# Shaping a minibinder against rubrerythrin

The starting design is a 64-residue minibinder that lays its first helix and first strand against bacterial rubrerythrin. All structures and binding outcomes here come from computer prediction, with nothing measured in the laboratory.

Target: MGKLKGTETEKNLLAAFAGESQARSRYTYFASVAKKEGYEQIRAIFQETADNELEHAKRFFKLLEGGEVEIQASYPAGMIGNTAQNLEAAAEGELLEWGTIYKEAAEVARNEGFEHVAVQFEEIAKVEMQHETRFRKLLDNLKSGKVFKRDEKVAWHCRNCGYVLESKSAPSKCPACDHPQAYFQLKPVNY

Starting design: SDDDDEDRFLEALSFAISLLGNKPNGGTIKVKIKSYSKSLTTEEMIDQFDLDDDSKEKFRKYMS

Predicted complex (target, then binder):
């Protein structure tokens, strides 16, 4: 395995660290907007995704060989809009990462003889593809009026206190803890 | 442990990079990888990252 210092792969790793750090920051801001607009599930998903991006940033940095490096970050934070605009911007950013940036970085890493770095770009790209998918589903729900309403009776879960009820629409207030509709999501069934 | 010190350092560096990205001109942080094996105080990190005055206050709040 050759020396990483001075290669395009080193530049791509540093750029990825900075890009993931920027995404982490943007998603934290987007979470704040979602909270203010009454979407606690979307807030939680933005924050979870921000935490994922931090882990990716750390992963990319740990692939560097040490010594003194210089990181320049001049990325604007981007526009912070309403939650629909933010979900769209997030989905577009994830698509750019997995579909172009990390795919090309993996090819460069393999061409320069850094197979393990190439694999890391490819595996993280798979995560970014899932992030894009989730953001687009949330955006579809928001645009189609399905965040708090479904076509059939479903189980709604209060994120604040755990109350569950079956209905087509989440209630305007939780009957148990009096928290507003903003705290309702479909009951999780990920077990 | 060395893993906890490294993660703390990288999380702090990631936040510092995001602060620089909120500026139109950007900035430069010099990082020595081996410094993560030493537990650095918040002020030692500020010095190592060469943060400007605007960023120092935000960084101190993040680390508090």
């Amino acid at each position: 395995m050759g020396k990483l210092k001075g290669t395009e792969t080193e530049k791509n790793l540093l750029a990825a660290f900075a890009g993931e750090s920027q995404a982490r920051s943007r998603y934290t801001y987007f979470a704040s907007v979602a909270k203010k607009e009454g979407y606690e599930q979307i807030r939680a998903i933005f924050q979870e995704t921000a935490d994922n991006e931090l882990e990716h940033a750390k992963r990319f940095f740990k692939l560097l060989e040490g010594g003194e490096v210089e990181i320049q970050a001049s990325y604007p934070a981007g526009m912070i809009g309403n939650t629909a605009q933010n979900l769209e911007a997030a989905a577009e950013g994830e698509l750019l990462e997995w579909g172009t940036i990390y795919k090309e970085a993996a090819e460069v890493a393999r061409n320069e003889g850094f197979e393990h770095v190439a694999v890391q770009f490819e595996e993280i790209a798979k995560v970014e593809m899932q992030h894009e998918t989730r953001f687009r589903k949330l955006l579809d729900n928001l645009k189609s009026g399905k965040v708090f309403k479904r076509d059939e009776k479903v189980a709604w879960h209060c994120r604040n206190c755990g109350y569950v009820l079956e209905s087509k629409s989440a209630p305007s207030k939780c009957p148990a803890c009096d928290h507003p509709q903003a705290y309702f999501q479909l009951k999780p069934v990920n077990y | 442990s060395d893993d906890d010190d490294e993660d703390r350092f990288l999380e702090a560096l990631s936040f510092a990079i995001s602060l620089l990205g909120n500026k139109p001109n950007g900035g430069t942080i010099k990082v020595k990888i081996k410094s993560y094996s030493k537990s650095l105080t918040t002020e030692e990190m500020i010095d190592q990252f060469d943060l400007d005055d605007d960023s120092k206050e935000k960084f101190r709040k993040y680390m508090s």

The binder's helix rests on a helical surface that includes target Phe17, Lys58 and Phe61. Its strand pairs, backbone to backbone, with target Val69, Ile71 and Ala73. Each trial mutates the binder and is compared with the best design so far.

## Trial 1: Asp7 to Gly, Leu10 to Val, Leu13 to His, Gly27 to Ala

Q: Asp7 forms salt bridges with target Lys58 and Lys62, both leucines touch target Phe61, and Gly27 pairs with target Ala73. What happens when all four change?

A: The variant scores far below the start and has no reliable pose. Smaller or more polar side chains probably cover the target's aromatic patch poorly.

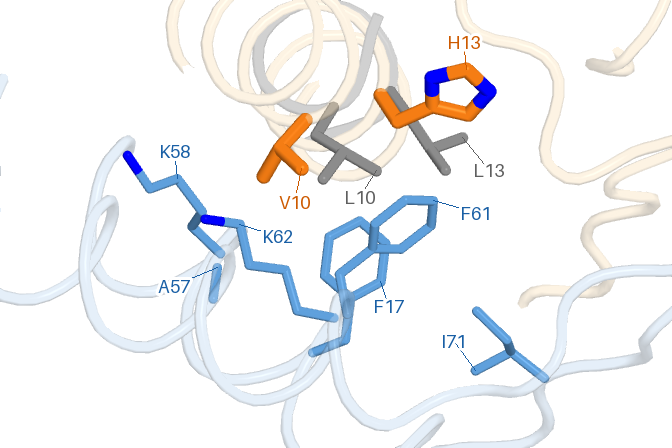
Leu10 to Val and Leu13 to His near target Phe17 and Phe61, with old side chains gray, new ones orange and target residues blue. Only one of the repeated predictions is pictured each time, with dashes for its possible hydrogen bonds; the discussion ignores those that don't recur across predictions.

## Trial 2: Leu10 to Ile, Ser18 to Arg

Q: Leu10 rests against target Lys58, Phe61 and Lys62, while Ser18 only grazes the target. How do isoleucine and arginine compare?

A: The score is about level, so the start is retained. Ile10 additionally reaches target Phe17, and Arg18 hydrogen-bonds to target Ser25 and Tyr29. The added contacts do not explain the tie.

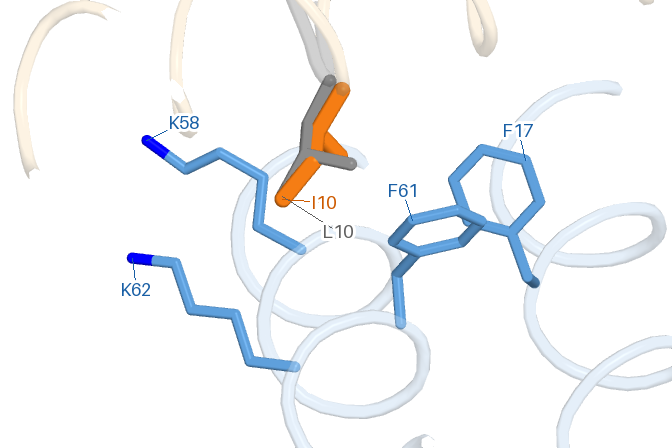
Leu10 to Ile beside target Phe17, Lys58, Phe61 and Lys62.

## Trial 3: Glu11 to Ala, Leu20 to Ile, Gly21 to Gln, Ile29 to Val

Q: Glu11 forms a salt bridge with target Lys58, Ile29 pairs with target Ile71, and Leu20 and Gly21 make only glancing contact. What is predicted?

A: A large loss, with the binder's placement uncertain. Glutamine may need room that glycine did not, though no single mutation can be blamed.

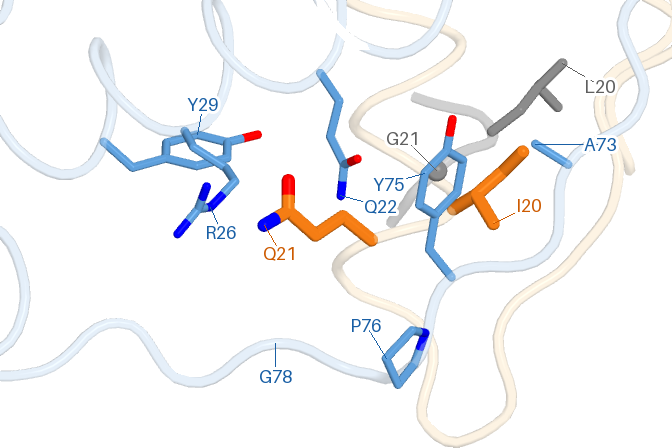
Gly21 to Gln and Leu20 to Ile near target Ala73, Tyr75 and Pro76.

## Trial 4: Leu10 to Trp, Ile17 to Lys

Q: Leu10 lies against target Phe61, and Ile17 nestles among target Phe17, Ala18, Ser21 and Ile71. How do tryptophan and lysine fare?

A: The modelled interaction gets much weaker, and no dependable pose emerges. Lysine likely brings charge into a mostly nonpolar pocket, and tryptophan may be too bulky.

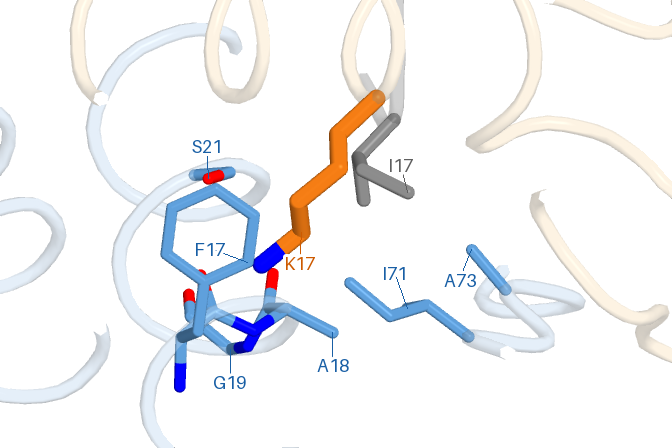
Ile17 to Lys, overlaid on the earlier pose, near target Phe17, Ala18 and Ile71.

## Trial 5: Glu11 to Met, Ser14 to Arg, Ile29 to Thr, Lys32 to Glu

Q: Glu11 meets target Lys58, Ser14 hydrogen-bonds to target Ser21, Ile29 pairs with target Ile71, and Lys32 touches target Glu68. What follows from replacing them?

A: The variant is far inferior by the score and cannot be placed with confidence. Arginine may crowd the small serine's site, and Glu32 could repel target Glu68.

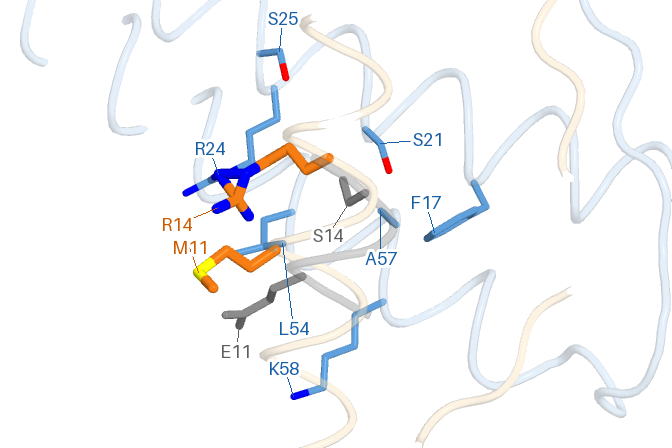
Ser14 to Arg and Glu11 to Met near target Ser21, Leu54 and Lys58.

## Trial 6: Glu11 to Arg, Tyr62 to Phe

Q: Glu11 sits by target Leu54, Glu55 and Lys58, and binder Tyr62 hydrogen-bonds to target Arg24. What do a charge reversal and a removed hydroxyl do?

A: This is expected to be a much weaker binder, and its pose is doubtful. Arg11 may repel target Lys58, while phenylalanine cannot make tyrosine's side-chain hydrogen bond.

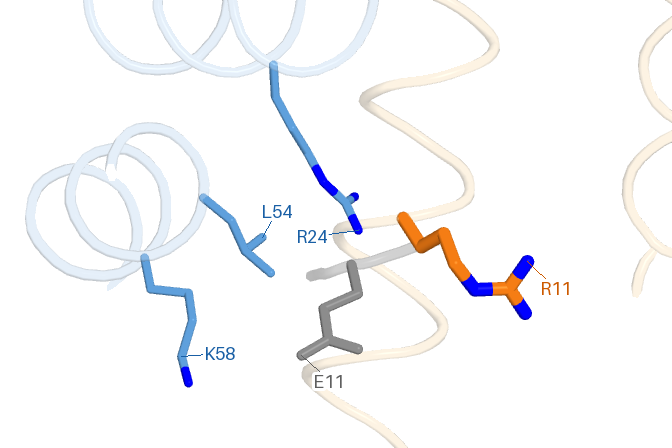
Glu11 to Arg beside target Leu54 and Lys58.

## Trial 7: Glu6 to Gln, Asp7 to Leu, Ile33 to Leu

Q: Glu6 touches target Lys62, Asp7 bridges to target Lys58 and Lys62, and Ile33 leans on target Phe61 and Gly66. How does the variant score?

A: Below the start, without a trustworthy pose. Leu7 offers the lysines no polar partner, and Leu33 may fit differently.

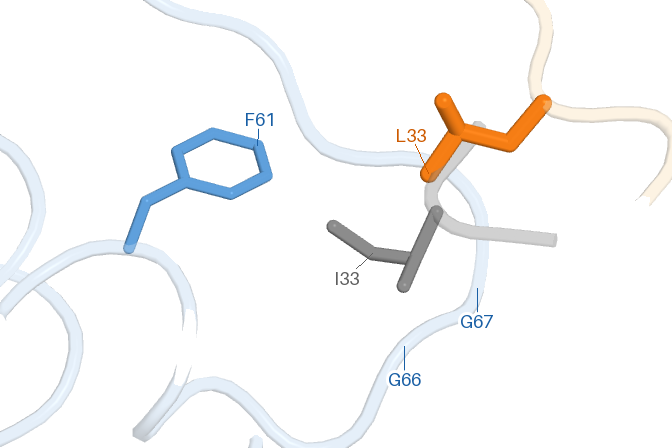
Ile33 to Leu, overlaid on the earlier pose, near target Phe61, Gly66 and Gly67.

## Trial 8: Glu6 to Val, Leu10 to Arg, Leu20 to Ile, Lys30 to Gln

Q: Glu6 and Leu10 both touch target Lys62, whereas Leu20 and Lys30 skim the target's strand. What is the combined effect?

A: The predicted loss is large, and the pose is unresolved. Arg10 is a plausible cause, putting positive charge between target Lys58 and Lys62.

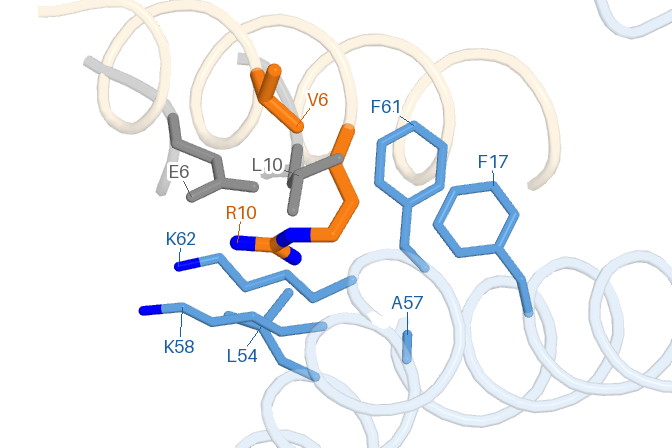
Leu10 to Arg and Glu6 to Val near target Lys58, Phe61 and Lys62.

## Trial 9: Glu11 to Gln, Leu20 to Ile

Q: Glu11 bridges to target Lys58 but lies near the like-charged target Glu55, and Leu20 brushes target Ala73. What do these conservative mutations yield?

A: The modelled interaction gets stronger, making this the best design so far. Gln11 gives up the salt bridge but still touches target Leu54. Ile20 settles against target Ala73, and binder Gly21 gains a backbone hydrogen bond with target Tyr75. Relieved repulsion, closer packing or both may be responsible.

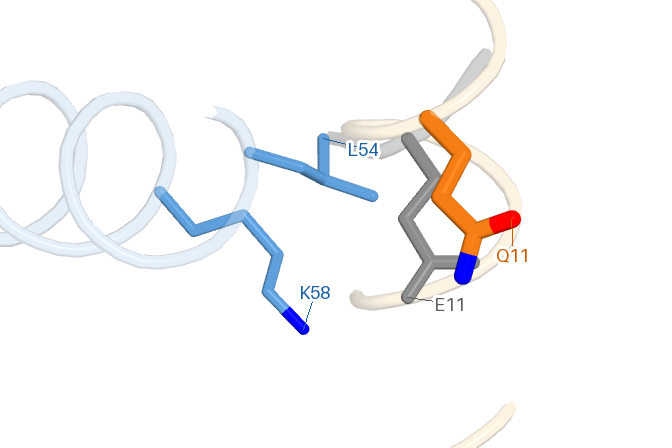
Glu11 to Gln beside target Leu54 and Lys58.

## Trial 10: Ile17 to Val, Asn22 to Glu, Lys32 to Leu

Q: Ile17 occupies the pocket by target Phe17, Asn22 now hydrogen-bonds to target Gln22, and Lys32 touches target Glu68. Where does the variant land?

A: It scores far below the best design so far, with no convincing pose. Losing the positive charge beside target Glu68 may matter, since trial 5 also removes it.

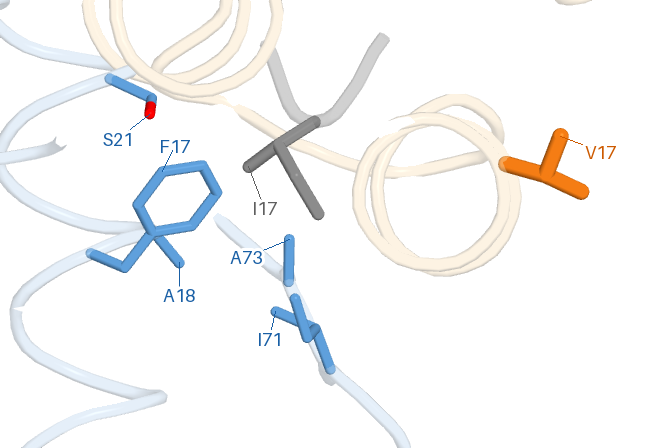
Ile17 to Val, overlaid on the earlier pose, near target Phe17, Ala18 and Ile71.

## Trial 11: Gly27 to Asp, Val31 to Ala

Q: Gly27 makes backbone hydrogen bonds with target Gln72 and Ala73, and Val31 with target Val69. Do their side chains matter?

A: A much weaker binder is expected, and the pose is unreliable. Aspartate may crowd the strand's end, while alanine favors strands less than valine and buries less surface.

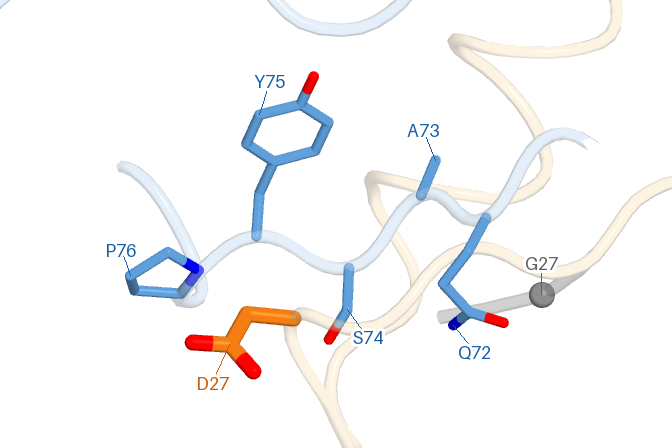
Gly27 to Asp, overlaid on the earlier pose, near target Gln72, Ala73 and Tyr75.

## Trial 12: Gly21 to Glu, Asn22 to Asp, Ile29 to Trp, Ile33 to Ser

Q: Gly21, Asn22 and Ile29 hydrogen-bond to target Tyr75, Gln22 and Ile71 respectively, and Ile33 contacts target Phe61, Leu64 and Val69. What does the model make of these mutations?

A: The variant is far inferior by the score, with no clear placement. Serine probably leaves a nonpolar patch uncovered, and the larger residues at 21 and 29 may not fit.

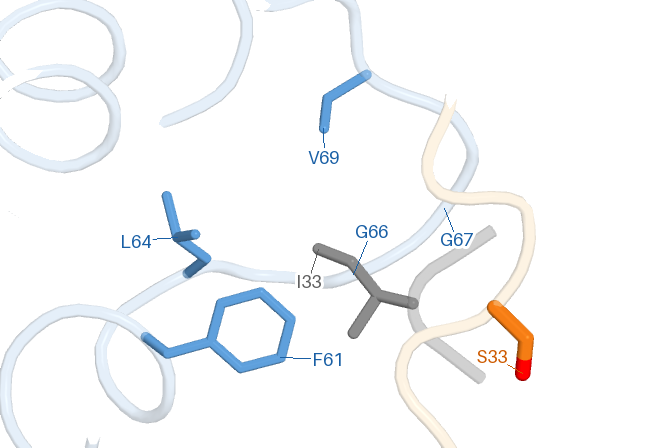
Ile33 to Ser near target Phe61, Leu64 and Val69.

## Trial 13: Ile17 to Val, Ser18 to Ala, Thr28 to Val, Val31 to Leu

Q: Ile17 sits against target Phe17, Ser18 is peripheral, Thr28 hydrogen-bonds to target Gln72, and Val31 pairs with target Val69. How does this set perform?

A: It brings a predicted gain, and all four mutations carry forward. Val17 keeps the pocket contacts, so valine is tolerated there, and binder Ala18 stays peripheral. Val28 lies against target Glu70 and Gln72, Leu31 adds packing with target Val69 and Ile71, and binder Lys30 gains a salt bridge with target Glu70. Fuller coverage of the strand is a likely reason.

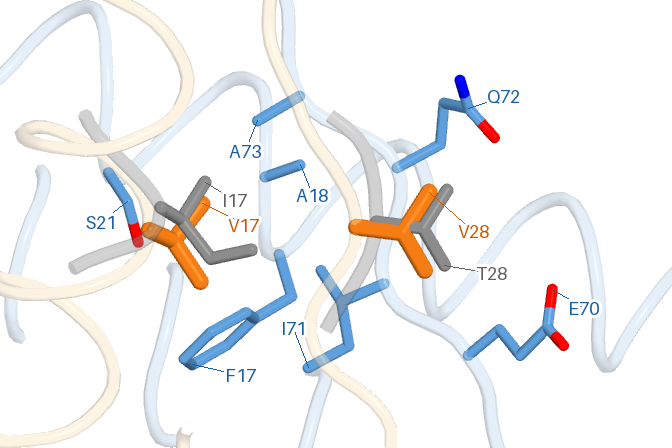
Ile17 to Val and Thr28 to Val near target Phe17, Glu70, Ile71 and Gln72.

## Trial 14: Leu10 to Ile, Asn22 to Glu

Q: Leu10 contacts target Lys58, Phe61 and Lys62, while Asn22 now only skims target Tyr29 and Tyr75. What comes of this pairing?

A: It scores above the best design so far and replaces it. Ile10 again reaches target Phe17, and Glu22 rests against target Tyr29 and hydrogen-bonds to it. Ile10 accompanies a tie in trial 2 and Glu22 a loss in trial 10, so their value seems to depend on context.

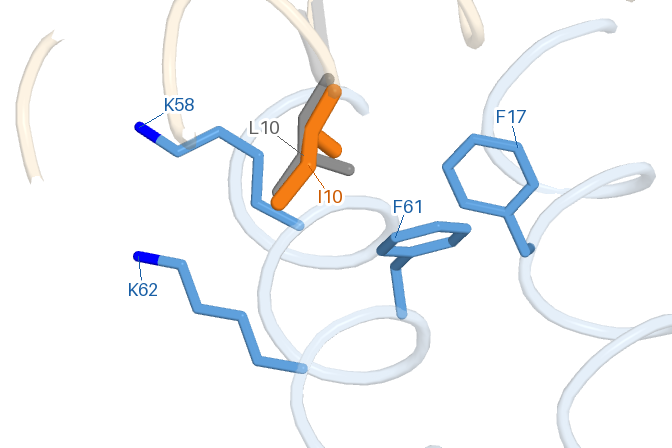
Leu10 to Ile among target Phe17, Lys58, Phe61 and Lys62.

## Trial 15: Asp7 to Gln, Lys34 to Pro, Lys38 to Phe

Q: Asp7 bridges to target Lys58 and Lys62, while the binder's loop residues Lys34 and Lys38 make little or no steady contact. What happens when these charges go?

A: The variant is superior by the score and is kept. Gln7 hydrogen-bonds to target Lys58, and Pro34 makes no lasting contact. Phe38 joins target Phe61, as does binder Phe9. This aromatic packing may outweigh the lost salt bridges.

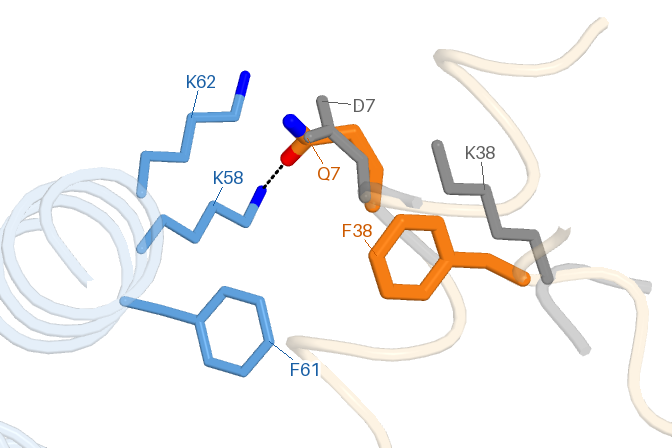
Asp7 to Gln and Lys38 to Phe near target Lys58, Phe61 and Lys62.

## Trial 16: Phe15 to Trp, Ile33 to Leu

Q: Phe15 grazes target Arg24, and Ile33 touches target Phe61, Gly66 and Val69. How do the replacements compare?

A: The modelled interaction gets weaker, and neither is kept. Trp15 lies against target Arg24 and Ser25, and Leu33 adds target Leu64. However, binder Ile10, Ser14 and Leu31 lose contact with target Lys62, Phe17 and Ile71 respectively, suggesting that the new shapes unsettle the central fit.

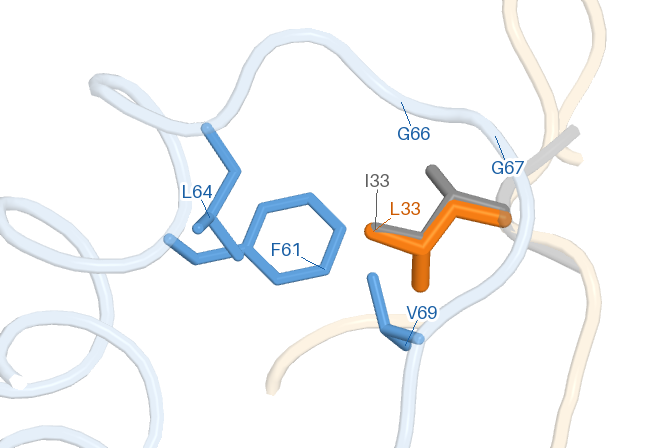
Ile33 to Leu near target Phe61, Leu64, Gly66 and Val69.

## The resulting design

The overall best comes from trial 15 and includes the mutations of trials 9, 13 and 14. It scores far above the start, with a confidently predicted interface.

Final design: SDDDDEQRFIQALSFAVALIGEKPNGGVIKLKIPSYSFSLTTEEMIDQFDLDDDSKEKFRKYMS

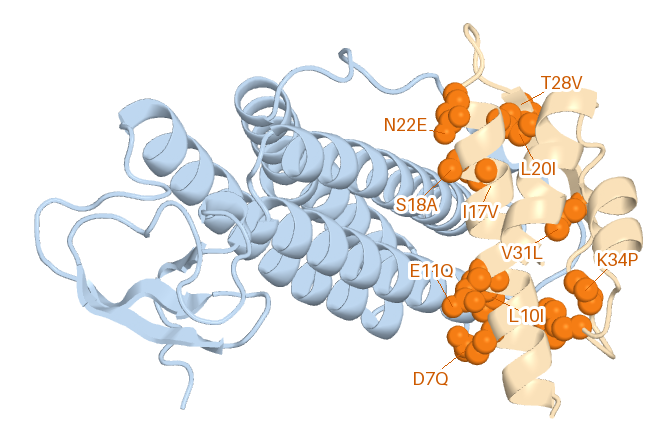
The final complex, with the target pale blue, the binder pale orange and side chains that differ from the start as orange spheres.

## What this target wants

The predictions favor nonpolar coverage of target Phe17, Phe61 and Ile71, supplied by binder Phe9, Ile10, Leu13, Val17, Ile33 and Phe38. They also favor an intact strand pairing through binder Gly27, Ile29 and Leu31, with Ile20 and Val28 packing alongside.

Around this core, the favored design has neutral glutamines at binder positions 7 and 11 beside target Lys58, and lysines at 30 and 32 facing target Glu70 and Glu68. Binder Ser14, Glu22 and Tyr62 hydrogen-bond to target Ser21, Tyr29 and Arg24 respectively.

The predictions argue against positive charge at binder positions 10, 11, 14 and 17, and against replacing Gly21, Gly27, Ile29, Lys32 or Ile33. Because every trial combines mutations, these are patterns rather than isolated effects.